A minibinder for the ribonuclease P protein component from Cytophagales

Target sequence: MPSGVSASAEEKPEQKVRSYSFPKEEHLCRKKLIDELFGRGSSFGLYPLRLVWLPTDASVAAPPQVLVSVSKRSFKRAVDRNELKRLMREAYRLNKHRLTEAAGGHSIGQLAIIYTGKEKKPFALVEKKLISGLERLLTEPYVAPATKDRKKRP

Starting binder sequence: NEEEELIEEFLRYFSRFMLASSLDDDEEDEEYYQEARSEFYSFLSENGLGEIGTVIFEIEGTVFYREEDGDVSVYDAEEEQ

Folding the sequences together gives this model.
């Protein structure tokens, strides 16, 4: 009983199932990885954010390890820092696909998203700047530090 | 290029200091914070950077300013004029 109609279909592009989750295994929290990020990471600023990042081997299939940072020097009250961290994580969660689903560009191993402003900015601005930062990460040159260093280790 | 290397080093010390002051894992490691803070301000002093009340660097539209109380604040250059 062969099918007689192997017609061409108007195939729609395969629809991606996009995840907006930011699960704990993607949170950068291991001290060794954090030390490596700030020892060798490259960075750029898009006020009120600064992004610090390390590339990883393209053969690594794991998503980036990400942390958000809001300084006690800028915001004295823990409630204010936690609110801003939640806002930054939300912005990342909604937009991480711009980094993880891009064709081409760097494979990112670790990323720190640092809030450098002294006042809370609206979510729309923070999200806009984060989107710009994530897209810039795809093509930003990685600049390794000079290797002579003083206090890198005891 | 010594100036570019100095800026990169500044940004590493600054970023580590900002991270140390915000620990994302509920851990507040006072020793780690104090070390990062001390290293940052020693770096400024050793390189003659950050005279009180002055701009330390302006980098890609971001201003790093040494406040009167000695803190380093970050501003958007577009808003500082």
């Amino acid at each position: 009983m062969p099918s007689g109609v192997s017609a061409s279909a108007e195939e729609k592009p395969e629809q991606k199932v996009r995840s907006y989750s930011f699960p704990k295994e993607e949170h950068l929290c291991r001290k060794k990885l954090i030390d490596e990020l700030f020892g060798r990471g490259s960075s750029f600023g898009l006020y009120p954010l600064r992004l610090v990042w390390l590339p990883t081997d393209a053969s690594v299939a794991a998503p980036p390890q990400v942390l958000v940072s809001v300084s006690k020097r800028s915001f004295k009250r823990a409630v204010d820092r936690n609110e801003l961290k939640r806002l930054m994580r939300e912005a990342y969660r909604l937009n991480k696909h711009r980094l993880t689903e891009a064709a081409g560009g760097h494979s990112i191993g670790q990323l720190a998203i640092i809030y450098t402003g002294k006042e809370k900015k609206p979510f729309a601005l923070v999200e806009k700047k984060l989107i710009s930062g994530l897209e810039r990460l795809l093509t930003e040159p990685y600049v390794a530090p000079a290797t002579k260093d003083r206090k890198k280790r005891p | 290029n010594e100036e570019e290397e100095l800026i990169e080093e500044f940004l590493r010390y600054f970023s580590r200091f900002m991270l140390a002051s915000s620990l994302d894992d509920d851990e507040e490691d006072e020793e780690y914070y104090q070390e990062a803070r001390s290293e940052f301000y020693s770096f400024l002093s050793e390189n003659g950077l950050g005279e009180i009340g002055t701009v330390i660097f302006e980098i890609e539209g971001t201003v790093f300013y040494r406040e009167e109380d000695g803190d380093v604040s970050v501003y958007d250059a577009e808003e500082e004029q």

None of these binders was made or assayed, and all structures and effects on binding are computed predictions.

1. The S15D+R16Y mutant of the starting binder was a better predicted binder. Both positions lay in the binder's first helix. S15 had rested on target F38, whereas D15 lay against the target's strand residues R50, V52 and I114 and formed a salt bridge with R50. Y16 kept the arginine's packing on target F38 but gave up its salt bridge with target D35. The new charge pair plausibly contributed, although the mutations were not tested apart. This mutant became the reference, the design on which further mutations were built and judged.

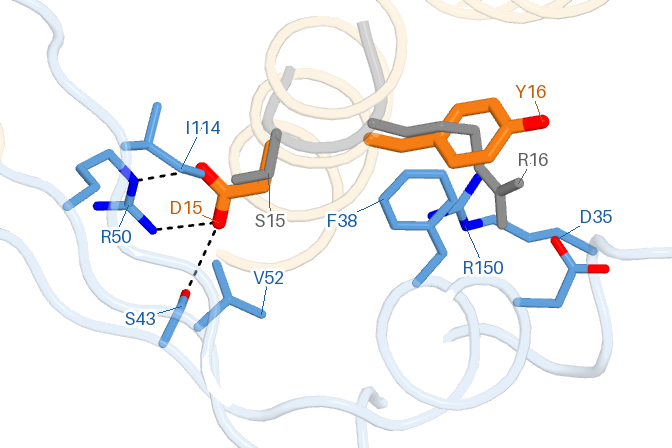
S15D+R16Y near target D35, F38, R50, V52 and I114, with old side chains in gray, new ones in orange and target residues in blue. These views use one predicted model apiece and draw its polar contacts as dashes; the text follows the consensus of the predictions, so the two can differ.

2. D15T was predicted to diminish binding sharply. Threonine still touched target V52 and I114, but both the packing and the salt bridge with target R50 disappeared. Since nothing else was mutated, the result suggested that filling this space was not enough and that pairing a carboxylate with the arginine mattered. D15 was kept.

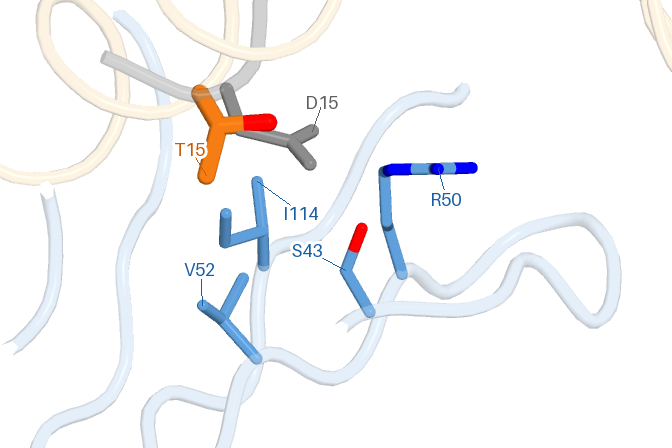
D15T with target S43, R50, V52 and I114.

3. With Y16D, the modelled interface deteriorated severely. The tyrosine had lain against target F38, but the mutant could not be placed reliably on the target, so no new contacts could be read. Aspartate offers little surface to a phenyl ring, and it may also have been repelled by nearby target D35. The reference was unchanged.

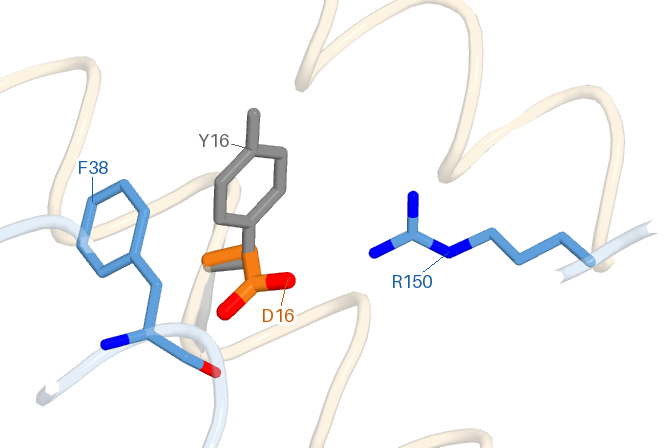
Y16D with target F38 and R150.

4. D15K+E35L gave a much poorer predicted binder and was discarded. No trustworthy bound arrangement emerged. Lysine put a positive charge where the aspartate had paired with target R50, while binder E35, in the second helix, had only grazed target R153. In light of mutant 2, the charge reversal was the likelier cause, though a share for E35L could not be excluded.

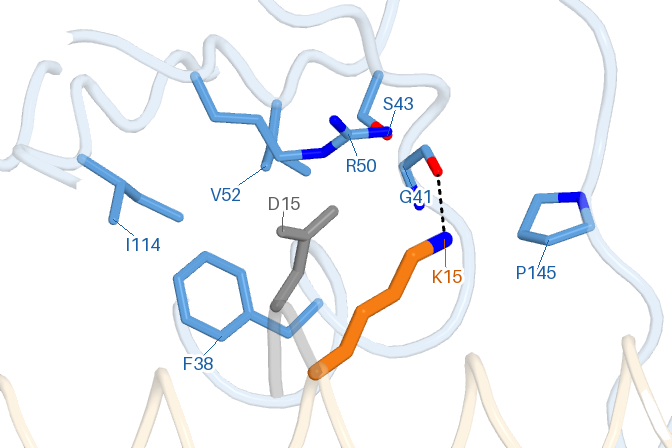
D15K with target F38, R50, V52 and I114.

5. Y16F+Y32L left predicted binding essentially unchanged, and the reference stood. F16 packed on target F38 as the tyrosine had, suggesting that the ring mattered more than its hydroxyl in this background. In the binder's second helix, Y32 had only brushed target D35, and leucine made no lasting contact in its place.

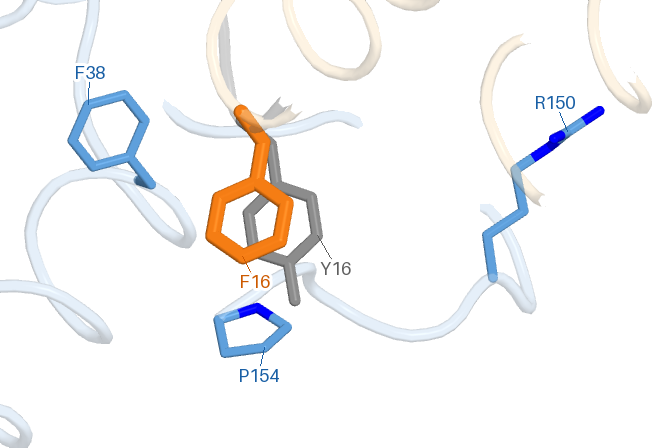
Y16F with target F38, R150 and P154.

6. E28T was expected neither to help nor to hurt, and was not retained. Neither glutamate nor threonine at this position in the binder's second helix engaged the target steadily. A hydrogen bond between binder S73 and target K118 dropped out without evident cost.

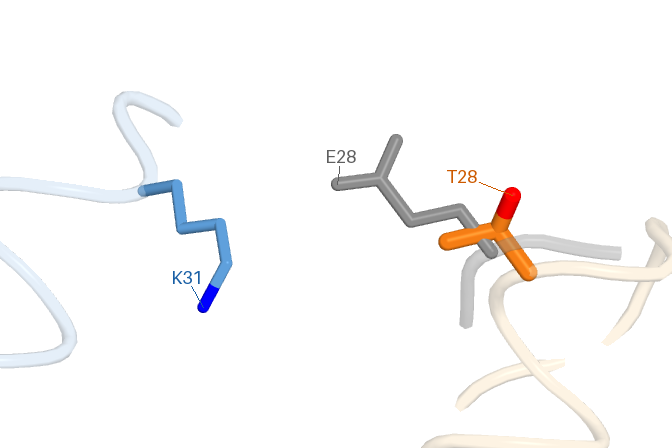
E28T with target K31.

7. The modelled interface deteriorated markedly with E8M+L19K, and both mutations were dropped. In the binder's first helix, M8 gained packing on target V143 and P145, where glutamate had scarcely reached target A146. L19 had occupied a hydrophobic patch on target F38 and L67; K19 touched I34 and F38 but left L67. The salt bridges from binder D71 to target R73 and from binder E79 to target K121 were also lost. The cost of stripping water from a charged amine on a nonpolar surface was a reasonable explanation, but K19 was not tested alone.

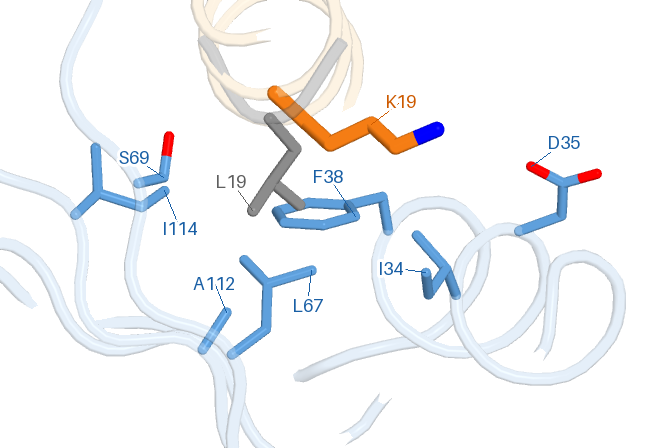
L19K with target I34, F38, L67 and I114.

8. L19M was predicted to boost binding and was carried into a new reference. Methionine preserved the leucine's contacts with target F38 and L67 and also reached target I34. Its longer, unbranched side chain probably fitted the patch more fully while remaining nonpolar. Nearby, binder Y16 gained a hydrogen bond to target D35, the backbone of binder S22 bonded to target K85, and binder Y32 settled against target K31. The salt bridge from binder E79 to target K121 was lost here too, so it appeared dispensable.

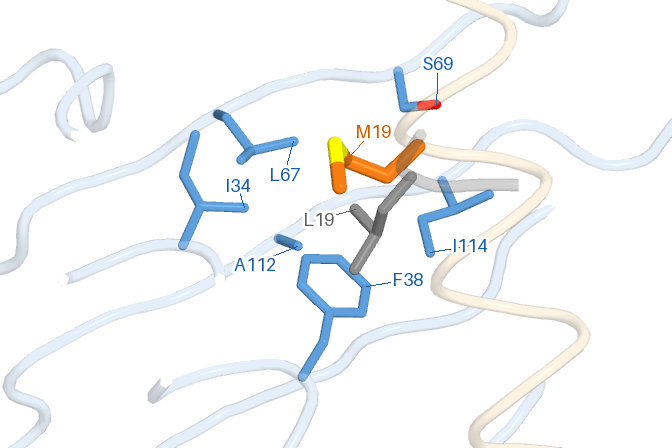
L19M with target I34, F38, L67 and I114.

9. V74Y+Y75E, in the binder's third strand, was expected to hurt binding and was set aside. V74 had packed on target Y47 and T116. The larger tyrosine left Y47, lying against T116 and K118 and hydrogen bonding to both. E75 lost the faint contact that binder Y75 had made with target Y47. Meanwhile, binder L11 and D15 lost packing on target R50, and binder M18 on target I114. The new bonds at the strand may therefore have come at the expense of the first helix's fit.

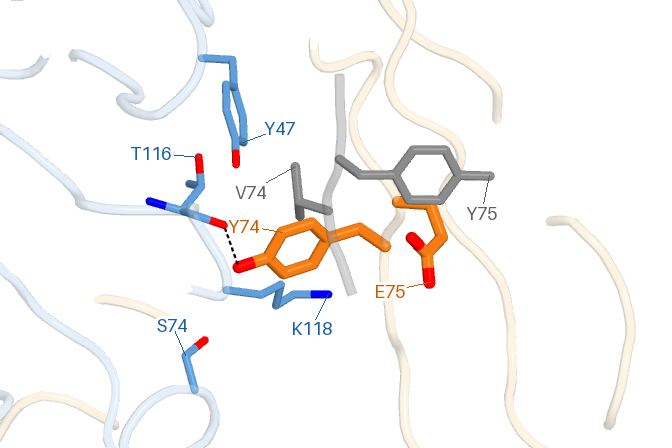
V74Y+Y75E with target Y47, T116 and K118.

10. R12E+Y41K was a far poorer predicted binder, leaving the reference in place. From the first helix, R12 had hydrogen bonded to the backbone of target G39 and G41. Glutamate cannot donate such bonds to carbonyl oxygens; it stayed on target P145 and bonded instead to target A146 and T147. In the second helix, K41 lost the tyrosine's marginal contact with target R73. Removing the arginine's backbone bonds may have been costly, as may adding positive charge toward a basic target, but the pair did not distinguish these effects.

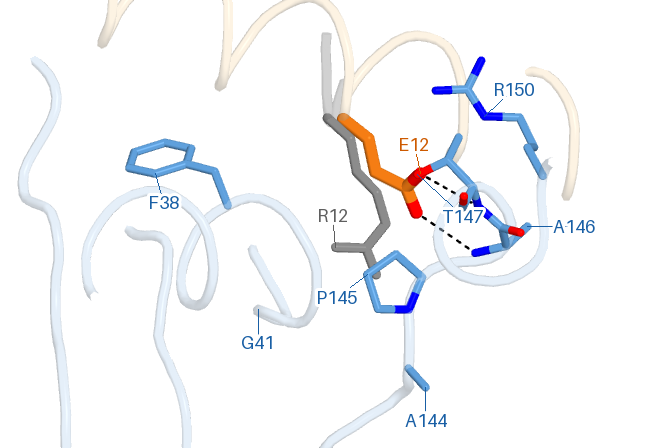
R12E with target G41, P145, A146 and T147.

11. Predicted binding held about level with D76Q, which was not adopted. Glutamine packed on target Y47 just as aspartate had, so this position in the binder's third strand did not appear to need a negative charge.

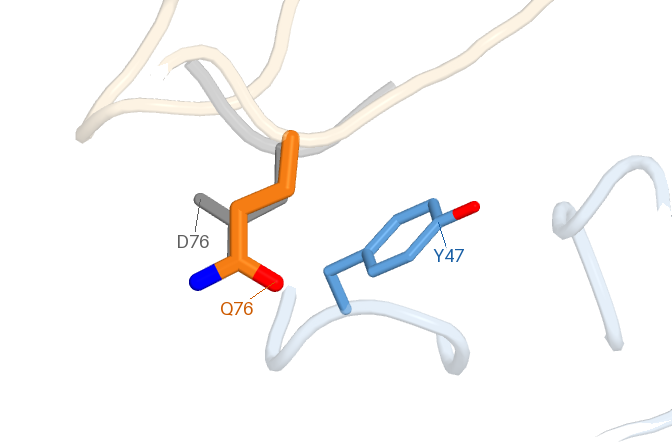
D76Q with target Y47.

12. D76Y was predicted to diminish binding greatly, and the aspartate stayed. The tyrosine also packed on target Y47, but binder V74 lost its contact with that ring, and binder M18 came away from target S71 and I114. Given that aspartate and glutamine were both accommodated, the bulky ring may have crowded its neighbor and shifted the binder.

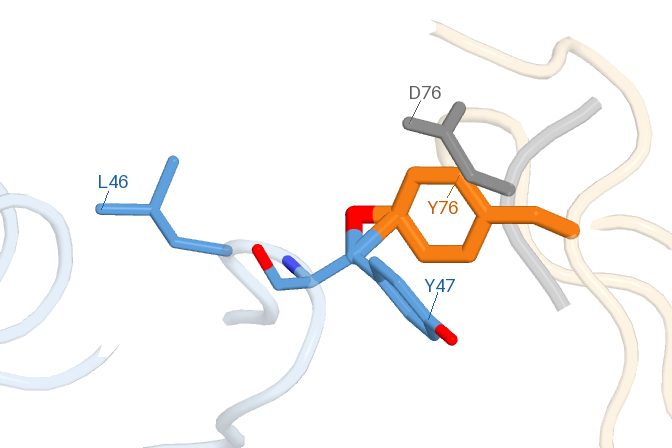
D76Y with target L46 and Y47.

13. Y16D+Y33D was expected to hurt binding badly and was not kept. D16 hardly reached target F38 and lacked the tyrosine's hydrogen bond to target D35. In the second helix, D33 exchanged packing on target K72 for a salt bridge with target R73. The first helix also lost packing on target R50 and the backbone bond from M18 to target S69. Y16D had been very damaging alone in mutant 3, which made it the probable cause here.

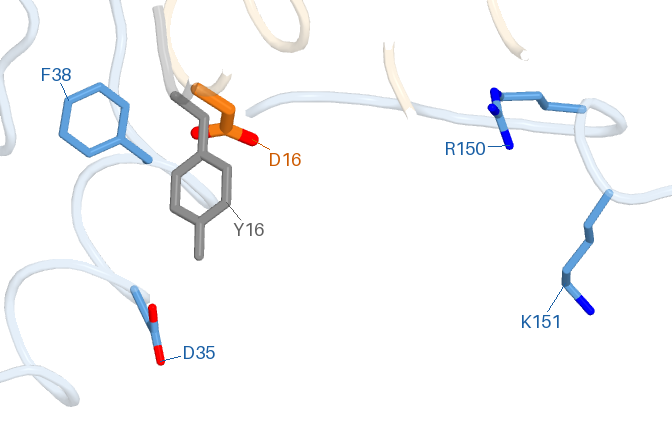
Y16D with target D35, F38, R150 and K151.

14. For S22Y+Y32Q, the modelled interface deteriorated drastically, and the reference remained. The prediction settled on no dependable binding geometry. S22, in the binder's first helix, had fitted against target S69 and V70, hydrogen bonding to S69 and, through its backbone, to target K85. Y32 had packed on target K31 and bonded to target D35. A tyrosine was probably too large for the serine's close quarters. Replacing Y32 had been tolerated in mutant 5, but that was before it gained these contacts, so its loss may also have counted.

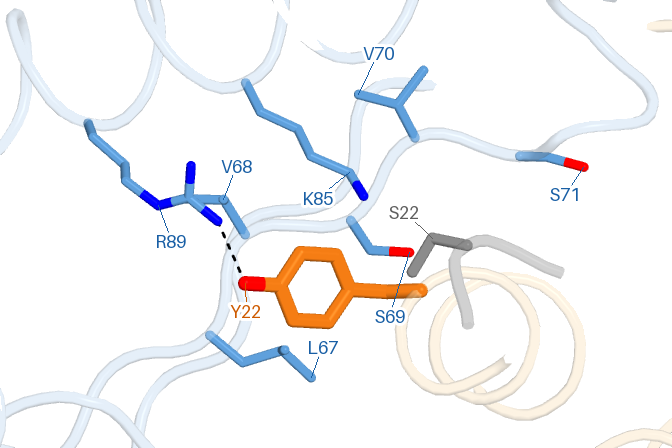
S22Y with target S69, V70, S71 and K85.

15. The modelled interface improved with S21A+T62S, which became the reference. A21, in the first helix, retained the serine's packing on target S71 and its backbone-to-backbone hydrogen bond with target K72, but no longer touched target R73. That arginine now packed and hydrogen bonded with binder Y33, though it also lay near the like charge of binder R37. In the second strand, position 62 only skimmed target Y47 as either threonine or serine. Alanine may have stabilized the helix or freed R73 to meet Y33, but neither mutation could be credited individually.

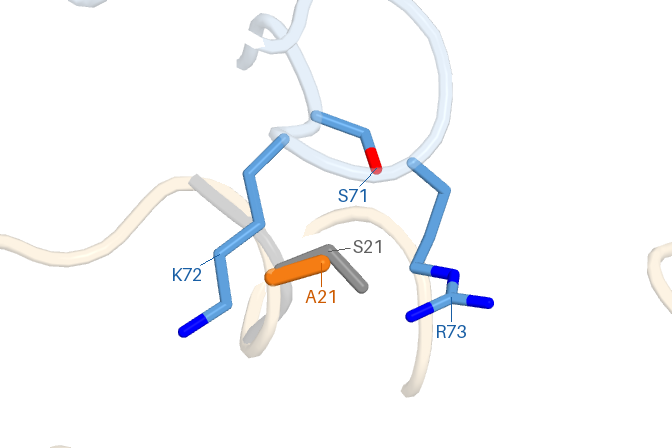
S21A with target S71, K72 and R73.

16. Y33D made no appreciable difference to predicted binding and was not carried forward. The tyrosine's packing on target K72 and R73, and its hydrogen bond to R73, gave way to a salt bridge with R73. The charge pair seemed roughly to compensate for the ring and for hydrogen bonds lost at binder M18 and S22. This tolerance reinforced the inference that Y16D accounted for the outcome of mutant 13.

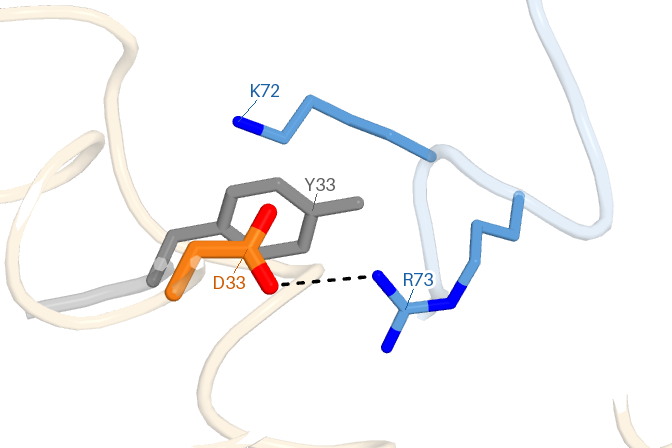
Y33D with target K72 and R73.

17. L11I+D25E was a predicted binder of about the same standing as the reference, which was retained. In the first helix, isoleucine packed on target R50 as leucine had, so either branched hydrophobic side chain seemed adequate. Binder position 25, in a loop, made no persistent contact with either acidic residue.

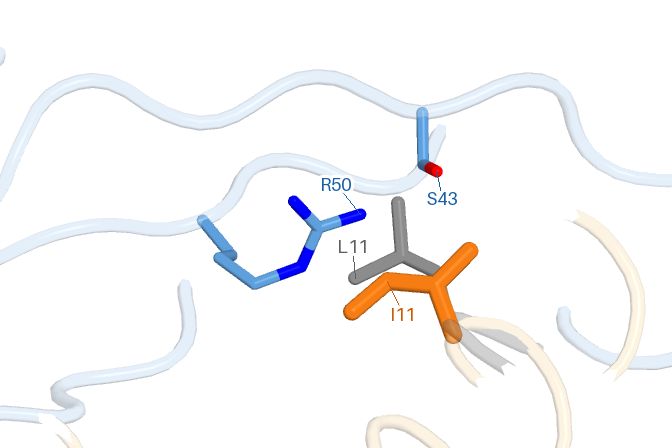
L11I with target S43 and R50.

The best design overall was mutant 15, which carried S15D+R16Y+L19M+S21A+T62S. It was a far better predicted binder than the starting design, and its interface was modelled with confidence.

Final binder sequence: NEEEELIEEFLRYFDYFMMAASLDDDEEDEEYYQEARSEFYSFLSENGLGEIGTVIFEIEGSVFYREEDGDVSVYDAEEEQ

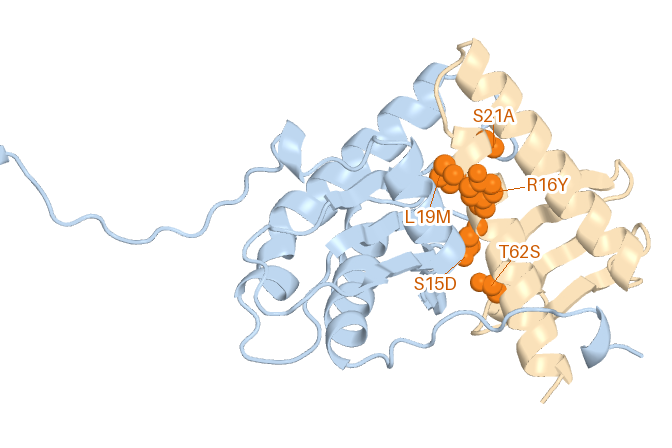
The whole final complex, with the target in pale blue, the binder in pale orange and side chains that differ from the start as orange spheres.

The predictions favored an interface carried mainly by the binder's first helix. Position 15 called for aspartate opposite target R50, with threonine a poor substitute. Position 16 favored an aromatic ring on target F38, and position 19 a nonpolar side chain across target I34, F38 and L67, with methionine ahead of leucine. Small residues suited positions 21 and 22 beside target residues 69 to 72, and arginine at 12 appeared worth keeping, although the evidence for these came from paired mutations.

Around this core the predictions allowed more choice: leucine or isoleucine at binder position 11, tyrosine or aspartate at 33 facing target R73, and aspartate or glutamine at 76 beside target Y47. They disfavored aspartate at 16 and tyrosine at 76 and, less certainly, lysine at 15 or 19 and bulky rings at 22 or 74. Although the target presented many basic residues, added negative charge was not a general route to better predicted binding. Acidic side chains were accommodated where they met an arginine, while the patch around target F38 favored nonpolar packing.